User: What surface of the target does this antibody Fv cover? The target is a DUF1488 domain-containing protein from Burkholderiales.

Target sequence: MMAIHFPRRPGVYTINTTVAFPAQLNGFDVICEIAVEAPQDHFGASSASGPNLVAAFEANRAMIEVIAREKLPQRAPAGRCVLESADF

Starting Fv: VH: QVQLQESGPGLVKPSETLSLTCTVSGYSITSMYAWNWIRQPFGKGLEWMGYINYEGKIIFNPSLKNRVTISRDTSKNQFSLKLSSVTAADTAVYYCARSDFYGTIDYWGQGTTVTVSS VL: DIQMTQSPSSLSASVGDRVTITCRASQDLFDRLNWYQQKPGKAPKLLIYYADNLESGVPSRFSGSGSGTDYTFTISSLQPEDIATYFCQQNPDYPTTFGGGTKLEIK

Modelled complex:
């Protein structure tokens, strides 16, 4: 049985032009990322600036975490769980 | 041991394009990290110009108003800067630098001085 | 853009003194702040990352502290080789921005 938990730490803009947020899969830390186009396409981010992308992420975090929970088992073995616009 | 070395002309005429190359040794620019250009006008602070990351994604400082182009040549393990339409205000020491996932800069080149003058 | 205000802009102190430099950000950095040392004619060198983590090989007299928008860099006992300009850098957002620098001199 897989246990998935999302710690309540702020999203962080990264060198991959993503917003990163933490997850745990069966007690192991995994970095989740959401690509910049997904907040622009689905969550009302008006620009690619870090503050706007983090704000759009935080405002929609509950939904983003639902999608991340679905994708984590398949994507975490690659070392990162990256969500793209197509995942929504 | 990771080393970064800037190269290019030290003198550029106004309105022309400044062009610099960073040669990286001891680490592949496609493996990880972001590969940055940062400048410092004499006696002034540091200004980040942009990066190209290990996947080839590029971002620029919007203050430079689309004058900046960054590219790479992975076969030579090099990345390059072009700055168009230069003026005297672009006279500075130019550094290439490596930053980690969170943007901490852990390796800097020695810097190269570029003077914009007739 | 996140603005970084660094103070003082210059500082003169004696060997053995405790030196404190501050950076204030225009918004919360979530501890994503670095400190660099730049000796005359040289590139900056990373001293402290993530507000309070000492980079490998950096002497223990250097330290960082702070949170939110207010961050502090401290040299516990100033040494002659610490003559340099010191910069902070915020890195939760792009463009990454630097404080204006603090030029440190020995009396």
């Amino acid at each position: 049985m897989m246990a998935i938990h999302f710690p309540r730490r702020p999203g962080v803009y990264t060198i991959n032009t993503t917003v990163a947020f933490p997850a745990q899969l069966n007690g192991f830390d995994v970095i989740c990322e959401i690509a910049v186009e997904a907040p622009q396409d689905h969550f009302g981010a008006s620009s690619a600036s870090g503050p706007n992308l983090v704000a759009a992420f935080e405002a929609n975090r509950a939904m983003i975490e639902v999608i991340a929970r679905e994708k984590l088992p398949q994507r975490a073995p690659a070392g990162r769980c990256v969500l793209e616009s197509a995942d929504f | 041991q990771v080393q970064l070395q800037e190269s290019g002309p030290g003198l550029v005429k106004p309105s022309e394009t400044l062009s610099l190359t960073c040669t990286v040794s001891g680490y592949s620019i496609t493996s990880m990290y972001a590969w940055n250009w940062i400048r410092q006008p004499f006696g002034k602070g540091l200004e980040w110009m942009g990066y190209i990351n290990y996947e080839g994604k590029i971002i620029f400082n919007p203050s430079l108003k689309n004058r900046v182009t960054i590219s790479r040549d992975t076969s030579k393990n090099q990345f390059s800067l072009k700055l168009s339409s230069v003026t005297a205000a672009d006279t500075a020491v130019y550094y290439c630098a490596r930053s980690d996932f969170y943007g901490t800069i852990d390796y800097w080149g020695q810097g190269t001085t570029v003077t914009v003058s007739s | 853009d996140i603005q970084m205000t660094q103070s003082p802009s210059s500082l003169s102190a004696s060997v053995g003194d405790r030196v404190t430099i501050t950076c204030r950000a225009s918004q919360d950095l979530f501890d994503r702040l670095n400190w660099y040392q730049q000796k005359p004619g040289k590139a900056p060198k990373l001293l402290i990352y993530y507000a309070d983590n000492l980079e490998s090989g950096v002497p223990s007299r250097f330290s960082g502290s702070g949170s939110g928008t207010d961050y502090t860099f401290t040299i516990s006992s100033l040494q002659p080789e610490d003559i340099a300009t010191y910069f902070c850098q915020q890195n939760p957002d792009y463009p990454t921005t630097f404080g204006g620098g603090t030029k440190l001199e020995i009396k």

Advisor: It covers the strand and loop residues from Pro10 to Asn16, the neighbouring strand residues Ala20, Ile31 and Glu33, and the helix residues Gly50 and Pro51. Target residues have no prefix, while H: and L: mark the binder's heavy and light chains, each numbered sequentially. All structures and changes in binding here are computed, and no measurement confirms them.

User: What happens with L:Y94R?

Advisor: The candidate ranks worse than the starting design. L:Tyr94 in CDR-L3 lies against Tyr13, and arginine swaps that aromatic ring for a flexible, charged chain. No reliable binding arrangement emerges, so the cause is uncertain.

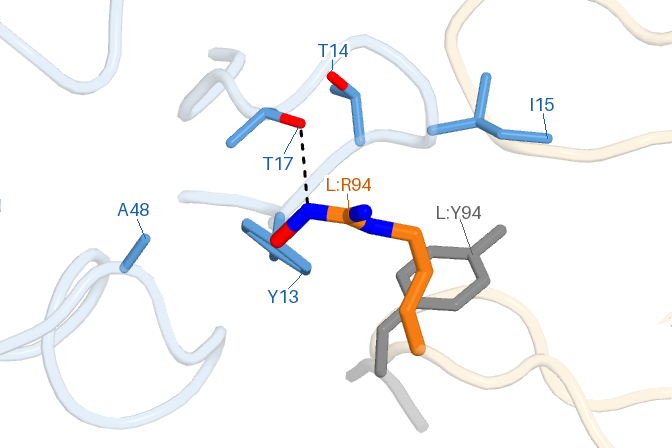
L:Y94R is shown near Tyr13, Thr14 and Ile15, with the old side chain gray, the new one orange and target residues blue. These views use one predicted model apiece and draw its polar contacts as dashes; the description keeps to bonds found in a majority of the models.

User: And H:F101W together with L:Y94F?

Advisor: This pair is also inferior by the score. H:Phe101 in CDR-H3 rests on Thr14, Ala20, Ile31 and Glu33 and makes a backbone-to-backbone hydrogen bond with Ile15. Tryptophan may be too bulky there, but L:Tyr94 also loses its hydroxyl, and the model is too uncertain to separate the effects.

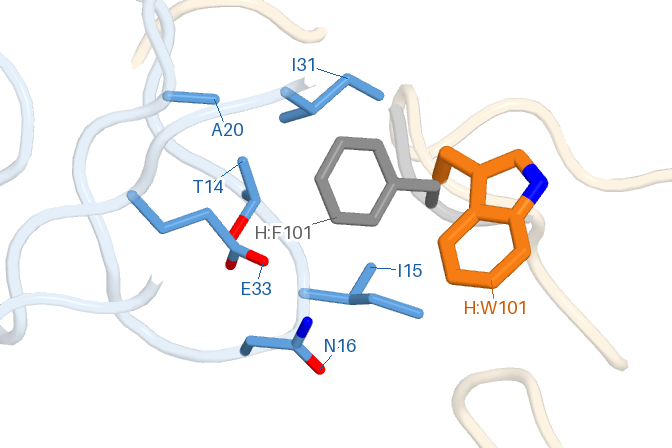
H:F101W is laid onto the earlier design's pose beside Thr14, Ile15, Ala20, Ile31 and Glu33.

User: What about combining H:Y33F, L:F30Y, L:D93N and L:Y94K?

Advisor: That gives a poorer predicted binder. In the starting design, H:Tyr33 grazes Ile15, L:Phe30 lies on Pro10, L:Asp93 meets Gly50 and Pro51, and L:Tyr94 meets Tyr13. The replacements alter hydroxyls and make CDR-L3 more positive, but the candidate has no dependable placement and none can be singled out.

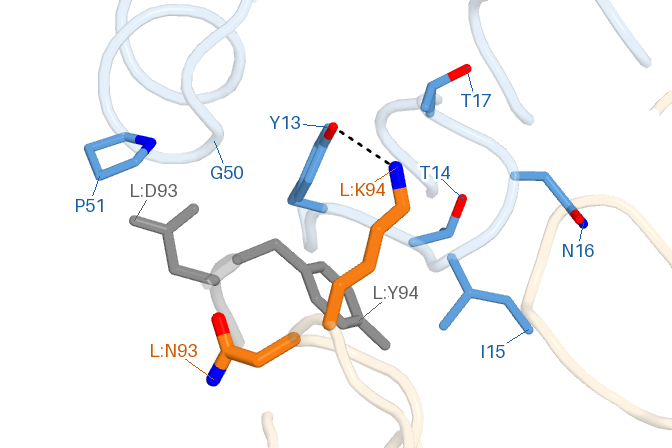
L:D93N and L:Y94K appear with Tyr13, Gly50 and Pro51.

User: How does H:F101L fare?

Advisor: It ranks better and becomes the parent sequence, the design that further replacements build on. Leucine keeps the backbone bond to Ile15 and the packing against Thr14 and Ile31, while giving up Ala20 and Glu33. Elsewhere, L:Arg32 settles against Val12. A smaller hydrophobic side chain may fit this patch more comfortably, even though it touches less of it.

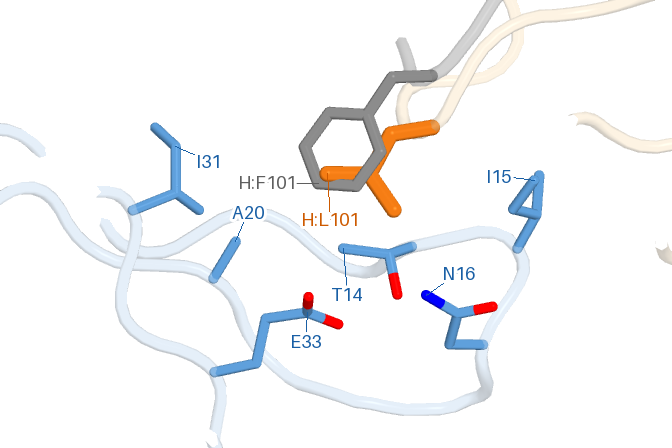
H:F101L is drawn among Thr14, Ile15, Ala20, Ile31 and Glu33.

User: What do H:I59H and L:D93Y do?

Advisor: They rank far worse than the parent sequence. H:Ile59 in CDR-H2 only brushes Thr17, whereas L:Asp93 hydrogen-bonds to the Gly50 backbone and sits against Pro51. A large ring might not reproduce that close polar fit, though the candidate's position is unresolved and the histidine could also contribute.

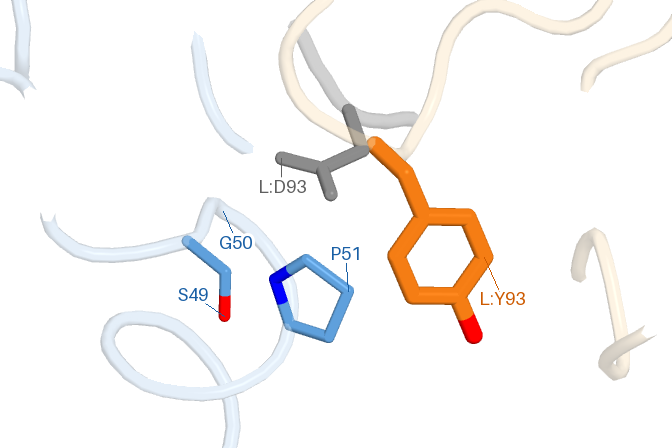
L:D93Y is overlaid on the earlier design's pose near Ser49, Gly50 and Pro51.

User: And H:M32E with L:R32Q?

Advisor: This candidate is superior by the score, and both replacements carry forward. In CDR-L1, glutamine packs against Val12 as arginine did. In CDR-H1, neither methionine nor glutamate holds a steady target contact. The contacts don't explain the gain; the more negative overall charge is one possibility.

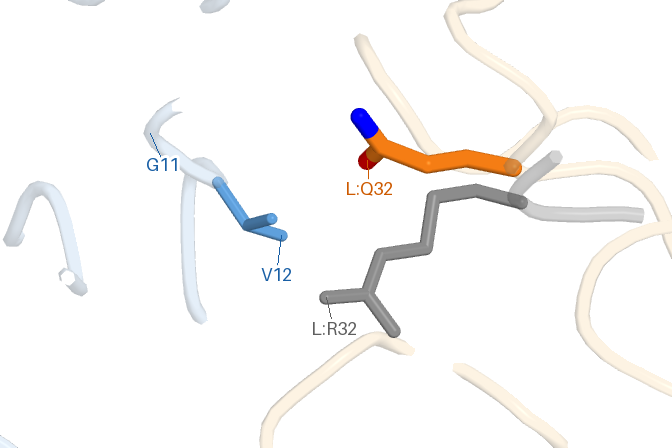
L:R32Q is shown beside Gly11 and Val12.

User: What comes of H:E55Q, H:S99V, L:P92M and L:D93L?

Advisor: The result is a much poorer predicted binder. In the parent sequence, H:Glu55 skims Asn16 and Arg80, H:Ser99 skims Ile15, and L:Pro92 lightly meets Tyr13, Gly50 and Pro51. Leucine cannot supply the side-chain hydrogen bond that L:Asp93 can offer Gly50. That is one suspect among several, since no trustworthy complex is predicted.

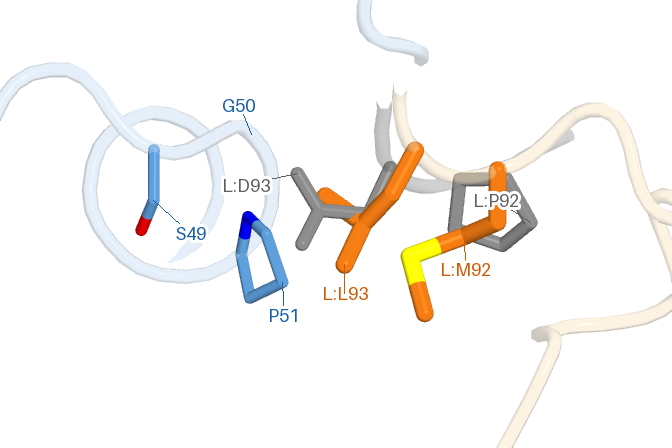
L:D93L and L:P92M appear next to Ser49, Gly50 and Pro51.

User: How about H:D100W alone?

Advisor: It ranks far worse. H:Asp100 makes only glancing contact with Ile15, but it directly precedes H:Leu101. With tryptophan, the Fv has no well-defined position on the target. The large ring may crowd the site, or the aspartate may help shape CDR-H3.

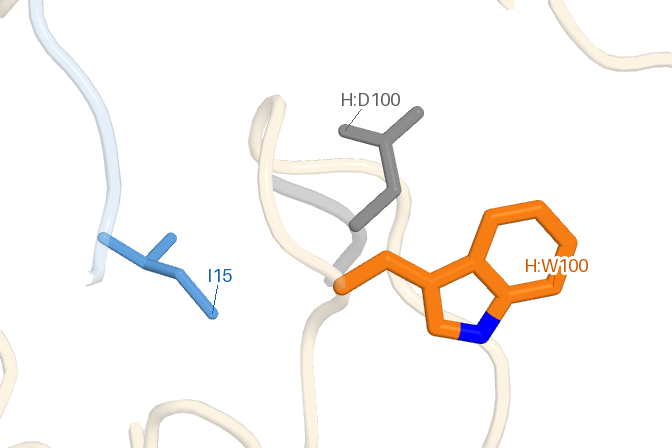
H:D100W is drawn with Ile15.

User: What does L:Y94R do in the current parent sequence?

Advisor: Here it ranks better and is kept. Arginine packs against Tyr13 as tyrosine did, and its flat, charged tip is chemically suited to an aromatic ring. The same replacement ranked worse before H:F101L, H:M32E and L:R32Q were present, so its effect depends on the background. Removing the positive charge of L:Arg32 might matter, but no candidate isolates that.

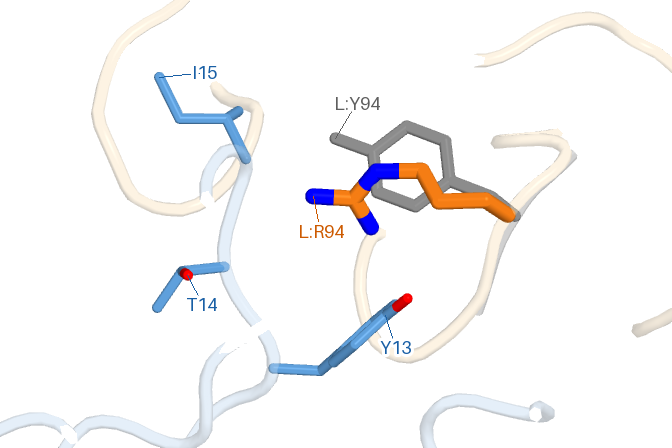
L:Y94R is shown alongside Tyr13, Thr14 and Ile15.

User: And H:N53L?

Advisor: The ranking is about the same, so the parent sequence stays. H:Asn53 in CDR-H2 hydrogen-bonds to Asn16 and the Ile15 backbone, while leucine simply packs on Ile15. H:Tyr54 and H:Lys57 also lose their hold on Asn16, but L:Arg94 gains hydrogen bonds to Tyr13 and Thr17. These gains and losses may roughly cancel.

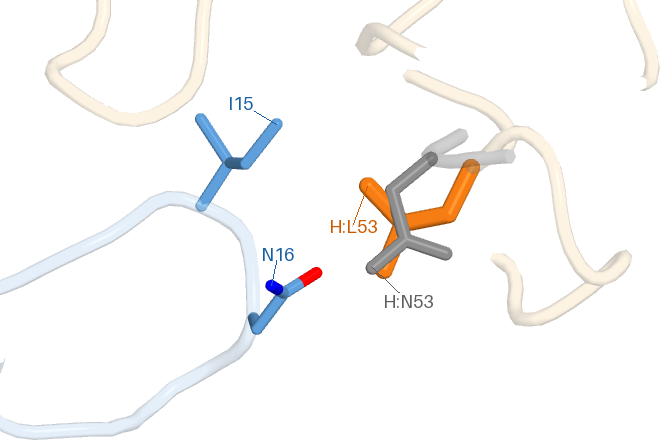
H:N53L appears beside Ile15 and Asn16.

User: What about H:Y51L?

Advisor: It is inferior by the score. H:Tyr51 in CDR-H2 both packs against Ile15 and hydrogen-bonds to its backbone, and leucine retains only the packing. The bonds from H:Asn53 to the Ile15 backbone and from H:Lys57 to the Asn16 backbone go too, although L:Arg94 gains one to the Thr14 backbone. The tyrosine seems to help align CDR-H2 with the target loop.

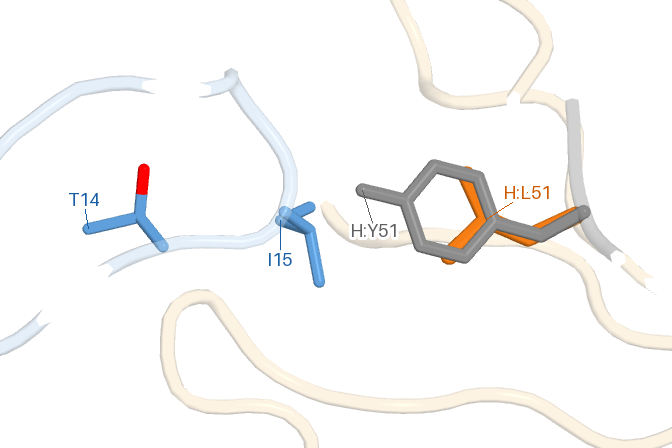
H:Y51L is drawn with Thr14 and Ile15.

User: How does H:L101N compare?

Advisor: Asparagine makes a poorer predicted binder. It keeps the Thr14 contact and the backbone bond to Ile15, and adds a hydrogen bond to Asn16, but it no longer packs against Ile31. Although similar to leucine in size, it is polar, which suggests that covering Ile31 with a hydrophobic group is worth more than the added bond.

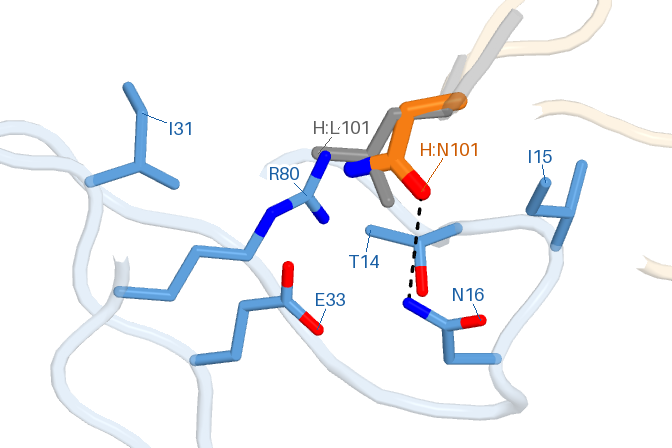
H:L101N is shown among Thr14, Ile15, Asn16 and Ile31.

User: What if H:Y51L comes with H:Y54F, H:I59V and H:S99D?

Advisor: The combination ranks far worse, with no credible docking. Besides the H:Tyr51 hydroxyl, it removes that of H:Tyr54, a residue that hydrogen-bonds to Asn16 and Arg80. It also shortens H:Ile59, which rests on Thr17, and puts a charge at H:99 near the hydrophobic Ile15. H:Y51L alone costs less, so the others probably add to the loss, in unknown shares.

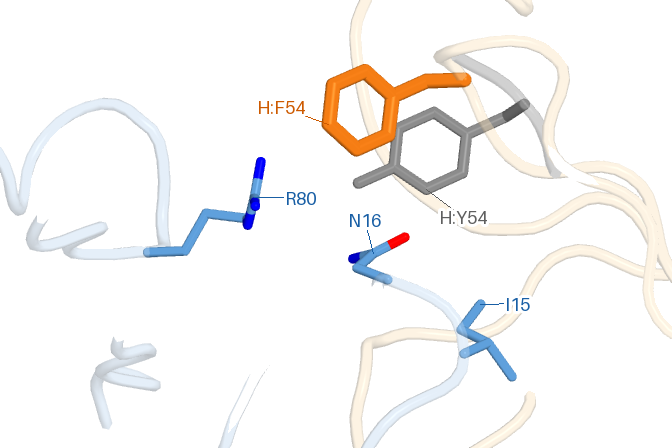
H:Y54F appears with Ile15, Asn16 and Arg80.

User: And H:A34L?

Advisor: By the score, it is greatly inferior. The methyl group of H:Ala34 in CDR-H1 lies directly against Ile15, and the leucine candidate finds no convincing fit on the target. Both residues are hydrophobic, so size is the likely problem: leucine may fill the space that Ile15 needs.

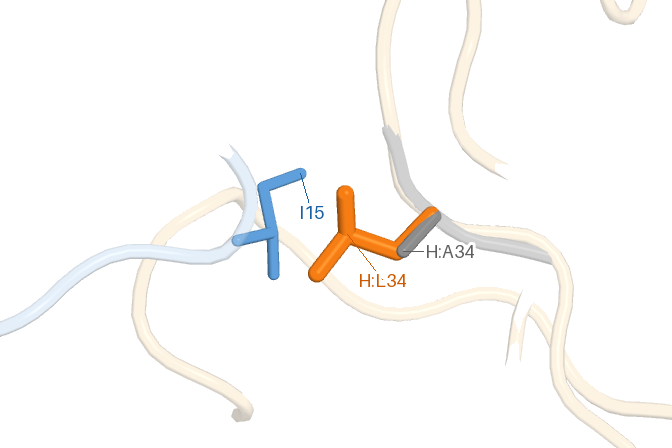
H:A34L is superimposed on the earlier design's pose beside Ile15.

User: What about H:E55K, H:K57L, H:S99A and L:P92V together?

Advisor: They make a better predicted binder, which becomes the parent sequence. H:Lys57 hydrogen-bonded to Thr17 and the Asn16 backbone, whereas leucine packs against Asn16, and the Thr17 packing by both H:57 and H:Ile59 disappears. L:Val92 rests on Pro51, which proline only grazed. H:Lys55 and H:Ala99 remain marginal contacts with Asn16 and Ile15, respectively.

Elsewhere, H:Glu32 forms a salt bridge with Arg80, H:Leu101 packs against Arg80, and L:Arg94 hydrogen-bonds to Tyr13. The new packing and charge pairing could explain the gain, but the credit belongs to the group.

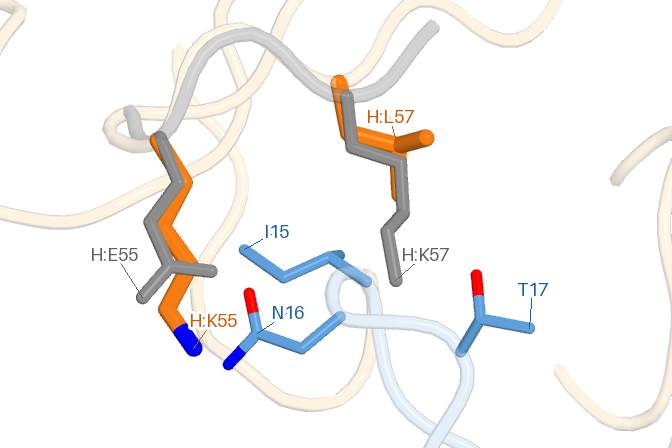
H:K57L and H:E55K are drawn near Ile15, Asn16 and Thr17.

User: Does L:F30D change anything?

Advisor: The candidate ranks about level with the parent sequence and is not kept. L:Phe30 in CDR-L1 has no steady target contact in this background. Aspartate touches Pro10, and H:Tyr54 gains a hydrogen bond to Arg80. Such different side chains faring alike suggests that this position contributes little here.

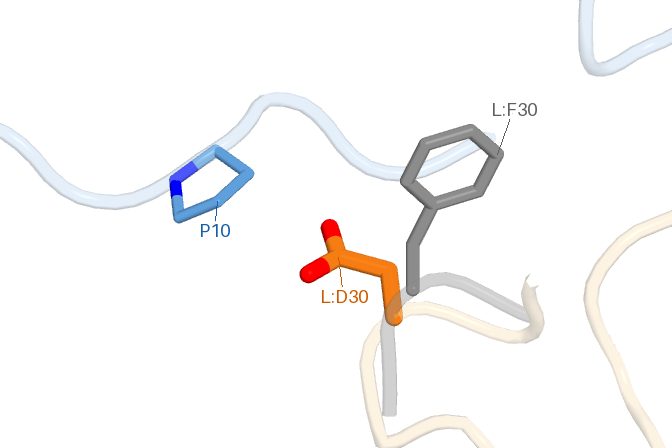
L:F30D is shown next to Pro10.

User: And H:Y33A, H:L101S, L:Q27M and L:Q32P?

Advisor: This set ranks far worse. H:Ser101 keeps the backbone bond to Ile15 and hydrogen-bonds to Arg80, but loses leucine's packing against Thr14, Ile31 and Arg80. L:Pro32 lacks glutamine's contact with Val12, and H:Glu32 ends up near the like-charged Glu33. H:Ala33 still only brushes Ile15.

Closer packing of L:Met27 on Pro51, H:Tyr54 on Ile15 and H:Tyr102 on Thr14 apparently fails to compensate. The loss fits the asparagine result at H:101, though serine's own share is unknown.

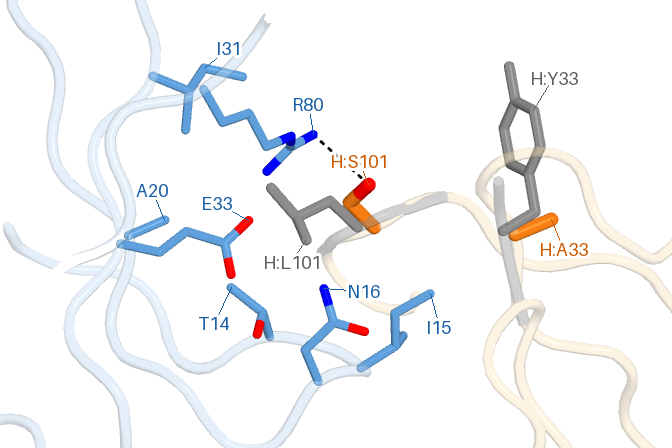
H:L101S and H:Y33A appear with Thr14, Ile15, Ile31, Glu33 and Arg80.

User: Which design comes out best overall?

Advisor: The one carrying H:M32E, H:E55K, H:K57L, H:S99A, H:F101L, L:R32Q, L:P92V and L:Y94R. It ranks far better than the start, and its interface is predicted with confidence.

Final Fv: VH: QVQLQESGPGLVKPSETLSLTCTVSGYSITSEYAWNWIRQPFGKGLEWMGYINYKGLIIFNPSLKNRVTISRDTSKNQFSLKLSSVTAADTAVYYCARADLYGTIDYWGQGTTVTVSS VL: DIQMTQSPSSLSASVGDRVTITCRASQDLFDQLNWYQQKPGKAPKLLIYYADNLESGVPSRFSGSGSGTDYTFTISSLQPEDIATYFCQQNVDRPTTFGGGTKLEIK

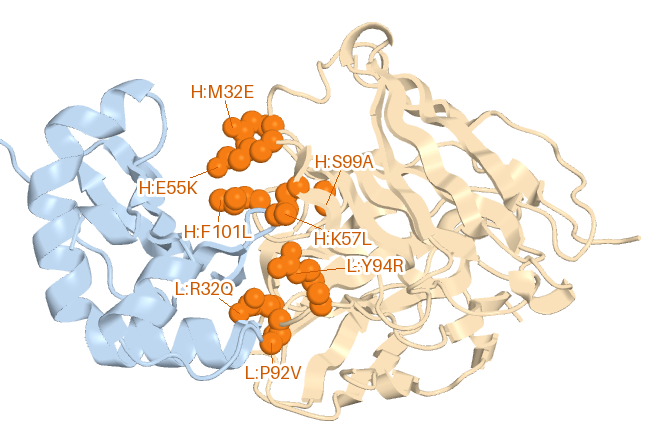
The whole final complex has the target in pale blue, the binder in pale orange and the side chains that differ from the start as orange spheres.

User: So what does this target want from a binder?

Advisor: The predictions favor a close fit around Ile15, with a small side chain at H:34 and a tyrosine at H:51 that both packs and reaches the target backbone. At H:101 they favor a medium-sized hydrophobic residue, leucine, covering Thr14 and Ile31 while its backbone bonds to Ile15.

Around this centre, the best model has H:Asn53, H:Tyr54 and H:Leu57 at Asn16, H:Glu32 paired with Arg80, and H:Tyr102 and L:Gln32 on Val12. L:Val92 and L:Asp93 meet the Ser49 to Pro51 stretch, although neither is tested alone. Arginine at L:94 suits Tyr13, but only in a compatible background. H:53 tolerates leucine, and L:30 tolerates aspartate.

The predictions argue against bulk at H:34 or H:100, a polar residue at H:101, and replacing H:Tyr51 with leucine. Replacing L:Asp93 also calls for caution, since every combination that does so ranks worse.